# A minibinder on the strands of a DUF1573 protein

The binder covers a surface of strands and short loops where hydrophobic and aromatic side chains lie among lysines and arginines. This surface belongs to a DUF1573 domain-containing protein from Verrucomicrobiota, and the binder is a helical miniprotein of 94 residues.

Target sequence: MRFIRLLPLLALSLSFLGARASAELKWDHPVQTFHRVPEDKEIDAHFPFKNVGATPVTIKTVRTSCGCTTAHLEKKTYAPGETGEVVLHFTFGDRKGAYRKSATVTIDDKAIEPYVIGLIIDIHDPVTMTPALVYWKKGDPTEARNVQFTVEAGQPVHIKSVTSSNPRLAAKLETTKAGEQYAISVTPTDTAQKESAEISIQTDFPSDAPRAYTIHARIK

Starting binder: MSERLEETYRDLMDLYDDLDPEALKFVAQDIFQVYERISEEEPPSEEVVRAYRELKEAFMDRDGEVTAREVKSFVRAAYNEGYDSLLEELRGLQ

In silico complex, binder last:
Amino acid sequence: MRFIRLLPLLALSLSFLGARASAELKWDHPVQTFHRVPEDKEIDAHFPFKNVGATPVTIKTVRTSCGCTTAHLEKKTYAPGETGEVVLHFTFGDRKGAYRKSATVTIDDKAIEPYVIGLIIDIHDPVTMTPALVYWKKGDPTEARNVQFTVEAGQPVHIKSVTSSNPRLAAKLETTKAGEQYAISVTPTDTAQKESAEISIQTDFPSDAPRAYTIHARIK
Amino acid sequence: MSERLEETYRDLMDLYDDLDPEALKFVAQDIFQVYERISEEEPPSEEVVRAYRELKEAFMDRDGEVTAREVKSFVRAAYNEGYDSLLEELRGLQ
Repeated sequence: MRFIRLLPLLALSLSFLGARASAELKWDHPVQTFHRVPEDKEIDAHFPFKNVGATPVTIKTVRTSCGCTTAHLEKKTYAPGETGEVVLHFTFGDRKGAYRKSATVTIDDKAIEPYVIGLIIDIHDPVTMTPALVYWKKGDPTEARNVQFTVEAGQPVHIKSVTSSNPRLAAKLETTKAGEQYAISVTPTDTAQKESAEISIQTDFPSDAPRAYTIHARIK
Repeated sequence: MSERLEETYRDLMDLYDDLDPEALKFVAQDIFQVYERISEEEPPSEEVVRAYRELKEAFMDRDGEVTAREVKSFVRAAYNEGYDSLLEELRGLQ
């Protein structure tokens, strides 16, 4: 009769065998949101994690979605209970508006799906170009297209030069109100053939690393 | 649908089909600027809001690399409900 009472203890022992040897990272803030301005030029986003598993975890890769974003990790292997972080470095370049940048974190346990961490960033540029693209159909009248370059109040931006990459799509600057409003006219020599140009607008903004703005011109 | 609106729609569709990927990035930014201004004063249907969100999300996810198909899908949604203030302003940028 005492032999039957030992089976419950063995069953309890067997139930613990399934809880072992799992690798797992826990991320406090896997998605982060930022509001920035061109003067900031770049950000570092910090993604802290903890090894909440029972075994050491080795991070094998951190792959970013584009070359504008790089990842930094001080070490690869984390003991149970140990914390670390991945830092995503994003360089704005000439970007404006909203973007989502991500990284995929792969660990040394193939049974564990890769982790996705990411940032959402809105880059508020005080300059608006209306429109950013100008175009003509082949055979259209040879008429200028006008772009309004508008600057938000309280953030003066001065145009230093306007240059076309293609002399057959000429650009001309008119200053409406210095620091605040400009008109750029783009005039084709003719519309007989397909043409393209980038009209580069050099500014004084931001003061330490000025941003260039680009009008795109096409004869299609 | 008016004859003018249909002509505007066809002109926009033809333009987007002929543009290179870099130019489509800037077309999308022009669309965002126009839509966000006009939709504040004249809110469209849920169908147009959804189509706009899909274009915006594609832009955000792919570093601005949107396709002609994605741009056209939004503009078609606007055309189908007769969102002519939007379409006329997009045409006027050209």

All structures and binding effects described here are computed, not measured. Each variant is compared with the template, the best design so far, and its substitutions carry forward only where stated. Residues belong to the binder unless labelled as the target's.

## The patches around target Tyr99 and Leu133

The first variant combines Leu15Tyr and Met60Tyr. Leu15, in helix 1, rests against target Tyr135. Met60, in helix 3, lies on target Ala98 and Tyr99 and shares a backbone hydrogen bond with target Arg100. Computed binding goes down sharply, and no reliable bound arrangement emerges. One or both rings may be too bulky.

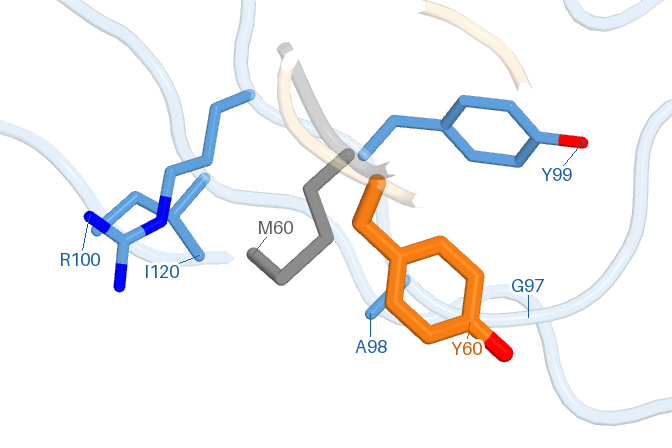
Met60Tyr near target Ala98, Tyr99 and Arg100, with the old side chain gray, the new one orange and target residues blue. Dashes in these pictures mark polar contacts in a single prediction; the text counts only contacts that most of the models share.

Leu19Lys changes a loop residue touching target Leu133, while Asp61Glu lengthens a helix 3 acid paired with target Arg100. This variant is predicted to bind far more weakly, and its placement is uncertain. A charge beside the target's leucine could be costly, as could altered salt-bridge geometry.

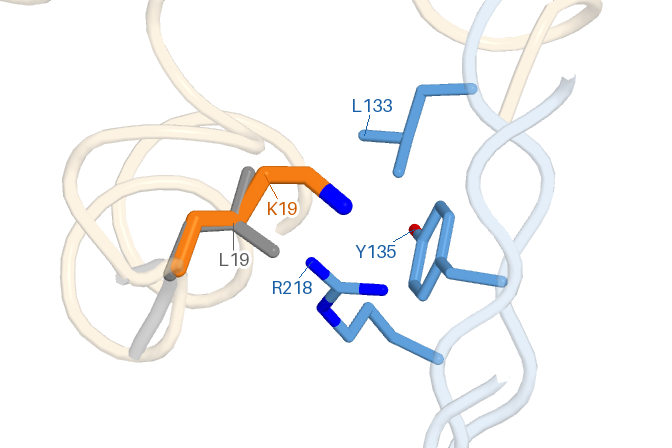
Leu19Lys, overlaid on the earlier pose, with target Leu133, Tyr135 and Arg218.

Next come Asp30Leu and Gln94Pro. Asp30, in helix 2, sits against target Pro131 and Ala132 and hydrogen-bonds to the backbone of target Ala132 and Leu133. The terminal Gln94 contacts target Tyr135 and Arg145. Computed binding falls steeply. The binder shifts, neither new residue keeps a steady contact, and Asp18, Leu19 and Asp20 lose contacts too. Leucine's side chain cannot accept hydrogen bonds, a plausible cause, although the proline may contribute.

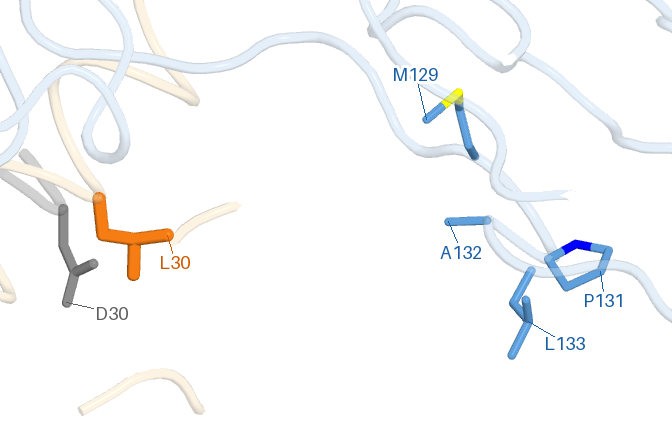
Asp30Leu beside target Pro131, Ala132 and Leu133.

Met60Leu alters the residue lying on target Ala98 and Tyr99, and Asp63Tyr replaces a loop acid that bridges target Arg95 and Lys101. Predicted binding is much weaker, with no dependable pose. Tyrosine cannot supply those salt bridges, and branched leucine may fit less well than flexible methionine.

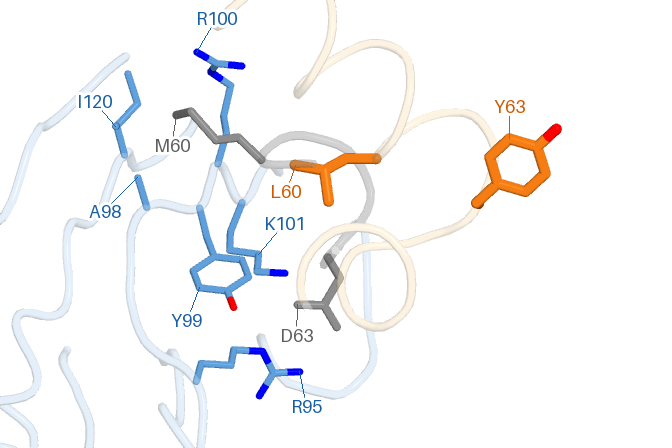
Met60Leu and Asp63Tyr, overlaid on the earlier pose, with target Arg95, Tyr99 and Lys101.

Ala23Arg enlarges a helix 2 residue that grazes target Leu133 and Arg218, while Asp63Pro replaces the partner of target Arg95 and Lys101. Computed binding goes far down, leaving the complex poorly defined. The lost acid is again a suspect, alongside crowding or repulsion near target Arg218.

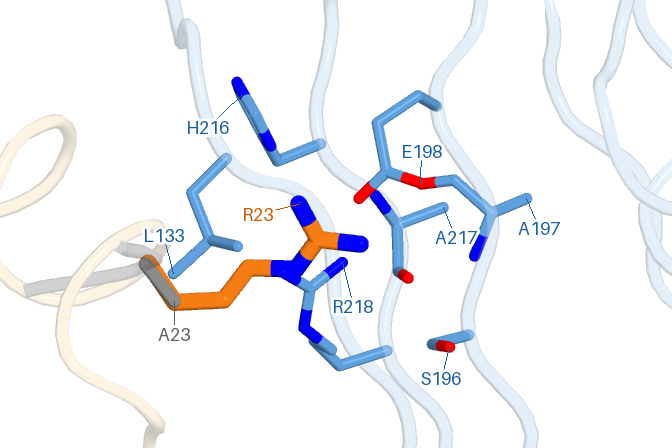
Ala23Arg, overlaid on the earlier pose, with target Leu133, His216 and Arg218.

Gln29Tyr and Phe59Leu change a helix 2 residue hydrogen-bonded to the backbone of target Lys96 and a helix 3 ring resting on target Tyr99. The pair is predicted to bind more weakly. Tyr29 hydrogen-bonds to target Tyr99, but Leu59 makes no lasting contact. The new bond apparently does not repay what is lost.

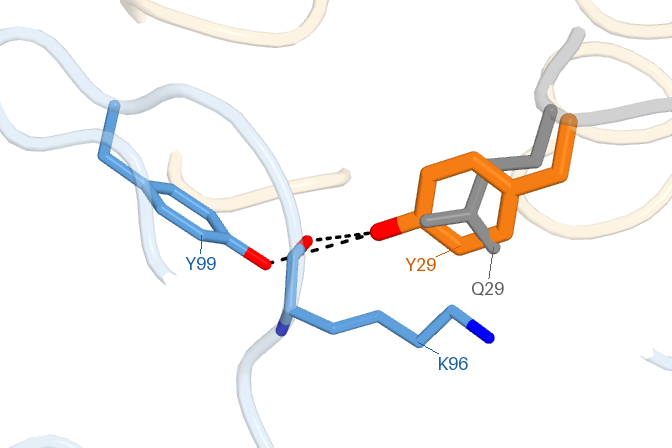
Gln29Tyr with target Lys96 and Tyr99.

Phe59Leu now accompanies Met60Glu, changing two neighbours that both touch target Tyr99. Computed binding drops greatly, and the binder cannot be placed reliably. Removing a ring and adding a charge probably spoils this hydrophobic contact.

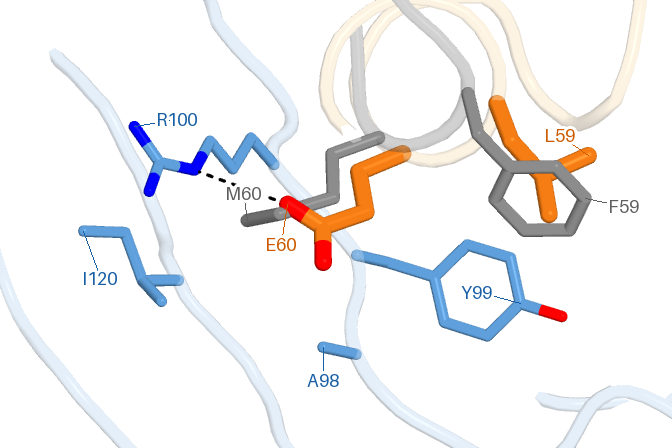
Met60Glu and Phe59Leu near target Ala98, Tyr99 and Arg100.

Val27Ile, alone, adds one carbon to a helix 2 residue against target Leu133. Computed binding goes down. Ile27 keeps that contact and Met60 gains one with target Arg100, but Asp11 loses its salt bridge to target Lys137. The extra bulk may nudge the binder out of register.

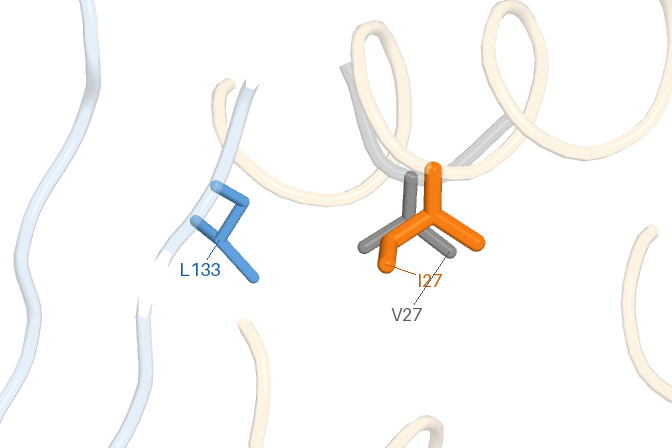
Val27Ile against target Leu133.

## The strand carrying target His216

Glu22Ser replaces a helix 2 acid that touches target His216 and lies near target Glu198. It comes with Glu70Asp, in helix 4, where there is no steady contact. The variant is predicted to bind more tightly and becomes the template. Ser22 only brushes target His216 and Arg218, and Asp70 stays uninvolved. Relief of repulsion from target Glu198 is a likely explanation, though neither substitution is tested alone.

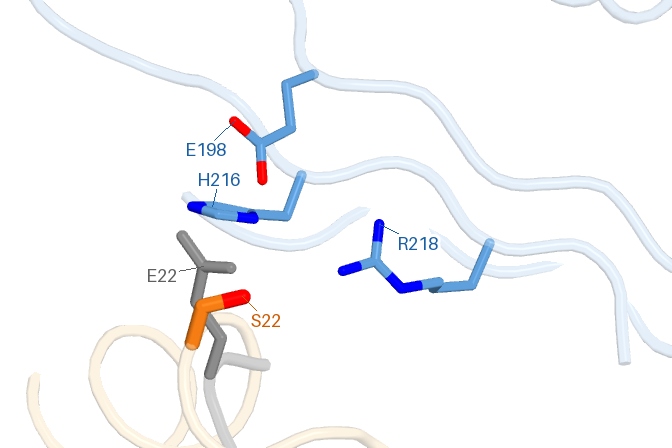
Glu22Ser with target Glu198, His216 and Arg218.

Glu7Arg reverses a helix 1 charge that has no steady partner, and Phe26Asp replaces a helix 2 ring lying on target Ala132 and His216. Computed binding goes down heavily. Without a trustworthy pose, the contacts cannot apportion the loss.

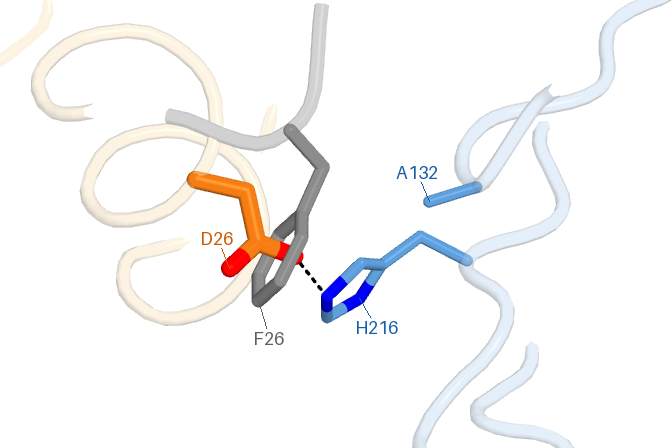
Phe26Asp with target Ala132 and His216.

Phe26Asp is then made alone, removing the same ring from target Ala132 and His216. Predicted binding is far weaker. Asp26 touches both and hydrogen-bonds to the histidine, but Asp20 now lies near target Glu198, and Leu15 replaces Asp18 against target Lys220. On this template, the lost aromatic surface and new repulsion may outweigh the hydrogen bond.

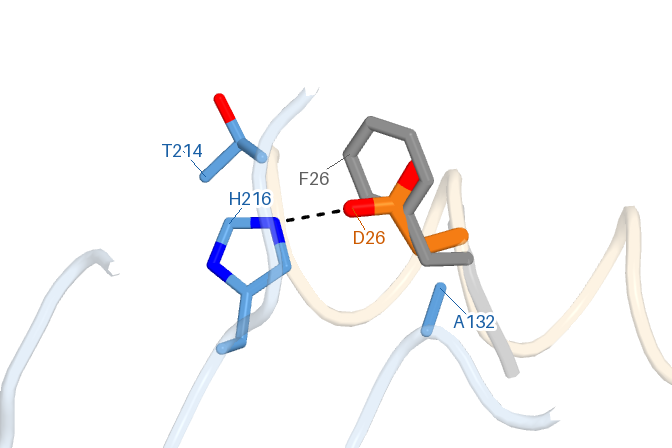
Phe26Asp among target Ala132, Thr214 and His216.

Asp18Glu lengthens a helix 1 residue resting on target Lys220, and Val27Ile again enlarges the neighbour of target Leu133. The result is predicted to bind more weakly. Glu18 only skims target Tyr135 and Lys220, while Ile27 keeps its contact. Given its earlier effect, isoleucine could explain the decline.

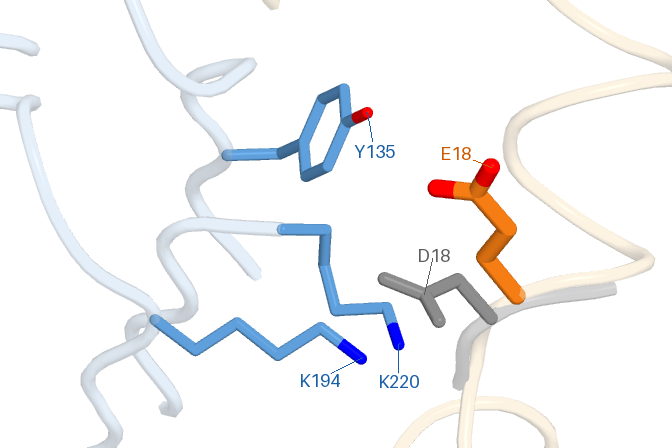
Asp18Glu near target Tyr135, Lys194 and Lys220.

## The binder's periphery and the target's Pro131 loop

Gly64Arg and Leu93Val alter two loop residues, the first just reaching target Tyr99 and the second lying against target Pro131. Computed binding goes down steeply, with no convincing pose. The loop may need glycine's flexibility, or valine may be too short.

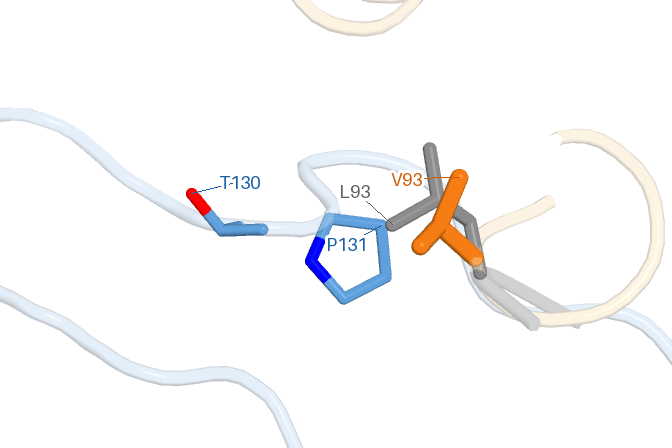
Leu93Val beside target Thr130 and Pro131.

Glu42Gln, in a loop, and Arg91Phe, in helix 5, replace residues without steady target contacts. Computed binding goes up, and both enter the template. Neither new residue engages the target, yet Glu7 gains a salt bridge to target Lys137, and Asp11 meets and hydrogen-bonds to target Tyr135. Meanwhile Asp18 stops packing against target Lys220, Asp20 loses its bridge to target Arg218, and Phe26 leaves target Ala132. The effect seems indirect, and the contacts do not reveal its origin.

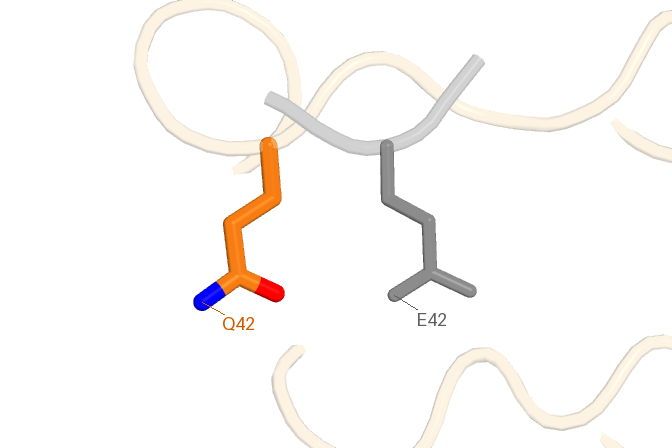
Glu42Gln, with no target residue close enough to draw.

Asp61Ser replaces the acid paired with target Arg100, and Leu90Pro changes a helix 5 residue grazing target Thr130 and Pro131. This variant is predicted to bind more weakly. Pro90 still grazes that pair, Ser61 scarcely reaches the arginine, and Asp11 loses its hydrogen bond to target Tyr135. The missing salt bridge or a proline-distorted helix could be responsible.

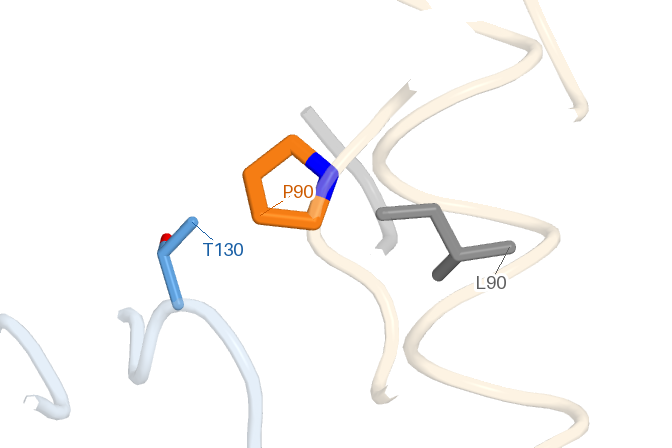
Leu90Pro near target Thr130.

## Where helices 1 and 2 meet the target

Phe26Asp is made on the current template, where the ring touches target Thr214 and His216. Computed binding goes up, and the substitution is kept. Asp26 lies against target His216 and hydrogen-bonds to it, while Leu12 gains contact with target Leu133. The same substitution lowered predicted binding sharply before Glu42Gln and Arg91Phe. With position 26 no longer against target Ala132, the ring may matter less and a charge be easier to accommodate.

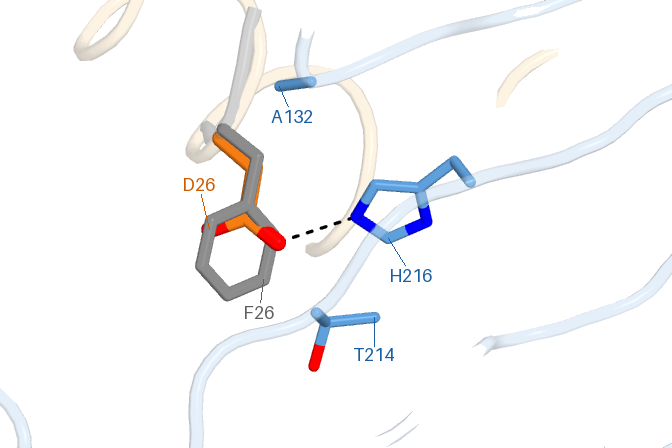
Phe26Asp alongside target Ala132, Thr214 and His216.

Lys25Tyr changes a helix 2 residue in slight contact with target Arg95 and Tyr99. Computed binding is about the same, so the template stays. Tyr25 hydrogen-bonds to target Tyr99, perhaps merely replacing bonds to water.

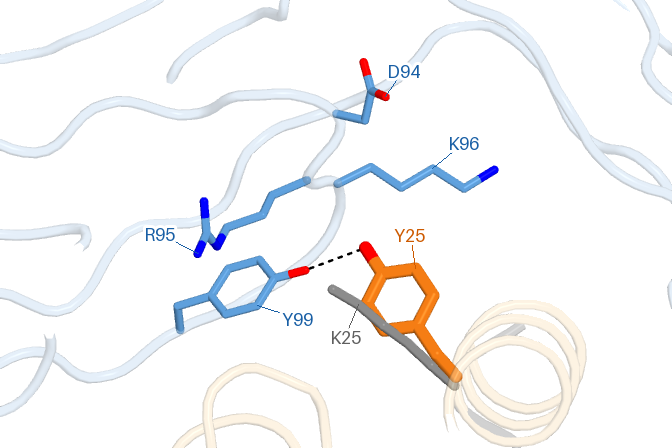
Lys25Tyr near target Arg95 and Tyr99.

Leu15Asn replaces a side chain nestled among target Leu133, Tyr135, Arg218 and Lys220, while Lys25Arg changes the lysine skirting target Arg95 and Tyr99. Predicted binding holds roughly level, and neither is kept. Asn15 makes only glancing contacts and Val27 leaves target Leu133, but Arg25 pairs with target Asp94 and Asp18 with target Lys220. These salt bridges may offset the lost packing.

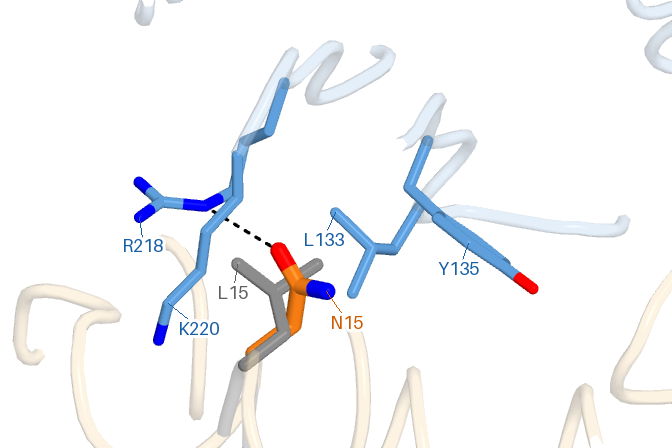
Leu15Asn with target Leu133, Tyr135, Arg218 and Lys220.

## The whole interface

The best design carries Glu22Ser, Phe26Asp, Glu42Gln, Glu70Asp and Arg91Phe. It is predicted to bind far more tightly than the start, with a confidently modelled interface.

Final binder: MSERLEETYRDLMDLYDDLDPSALKDVAQDIFQVYERISEEQPPSEEVVRAYRELKEAFMDRDGEVTARDVKSFVRAAYNEGYDSLLEELFGLQ

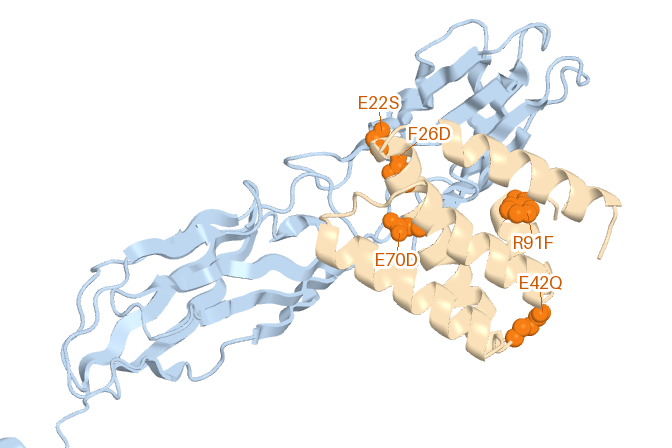
The final complex, with the target pale blue, the binder pale orange and side chains that differ from the start as orange spheres.

The predictions favor acids facing the target's basic residues: Glu7 and Asp11 at target Lys137, Asp61 at target Arg100, and Asp63 at target Arg95 and Lys101. They also favor closely fitted hydrophobic side chains, with Leu19 and Val27 on target Leu133 and Phe59 and Met60 on target Tyr99, plus Asp30 hydrogen-bonding to the backbone of target Ala132. Much of this evidence comes from paired substitutions, so individual contributions remain uncertain.

The predictions argue against extra bulk at position 27, replacing Met60, and probably an acid at position 22, near target Glu198. Position 25 tolerates change, and Leu15 appears replaceable when other contacts compensate. Whether target His216 is better met by a ring or an aspartate at position 26 depends on the rest of the binder.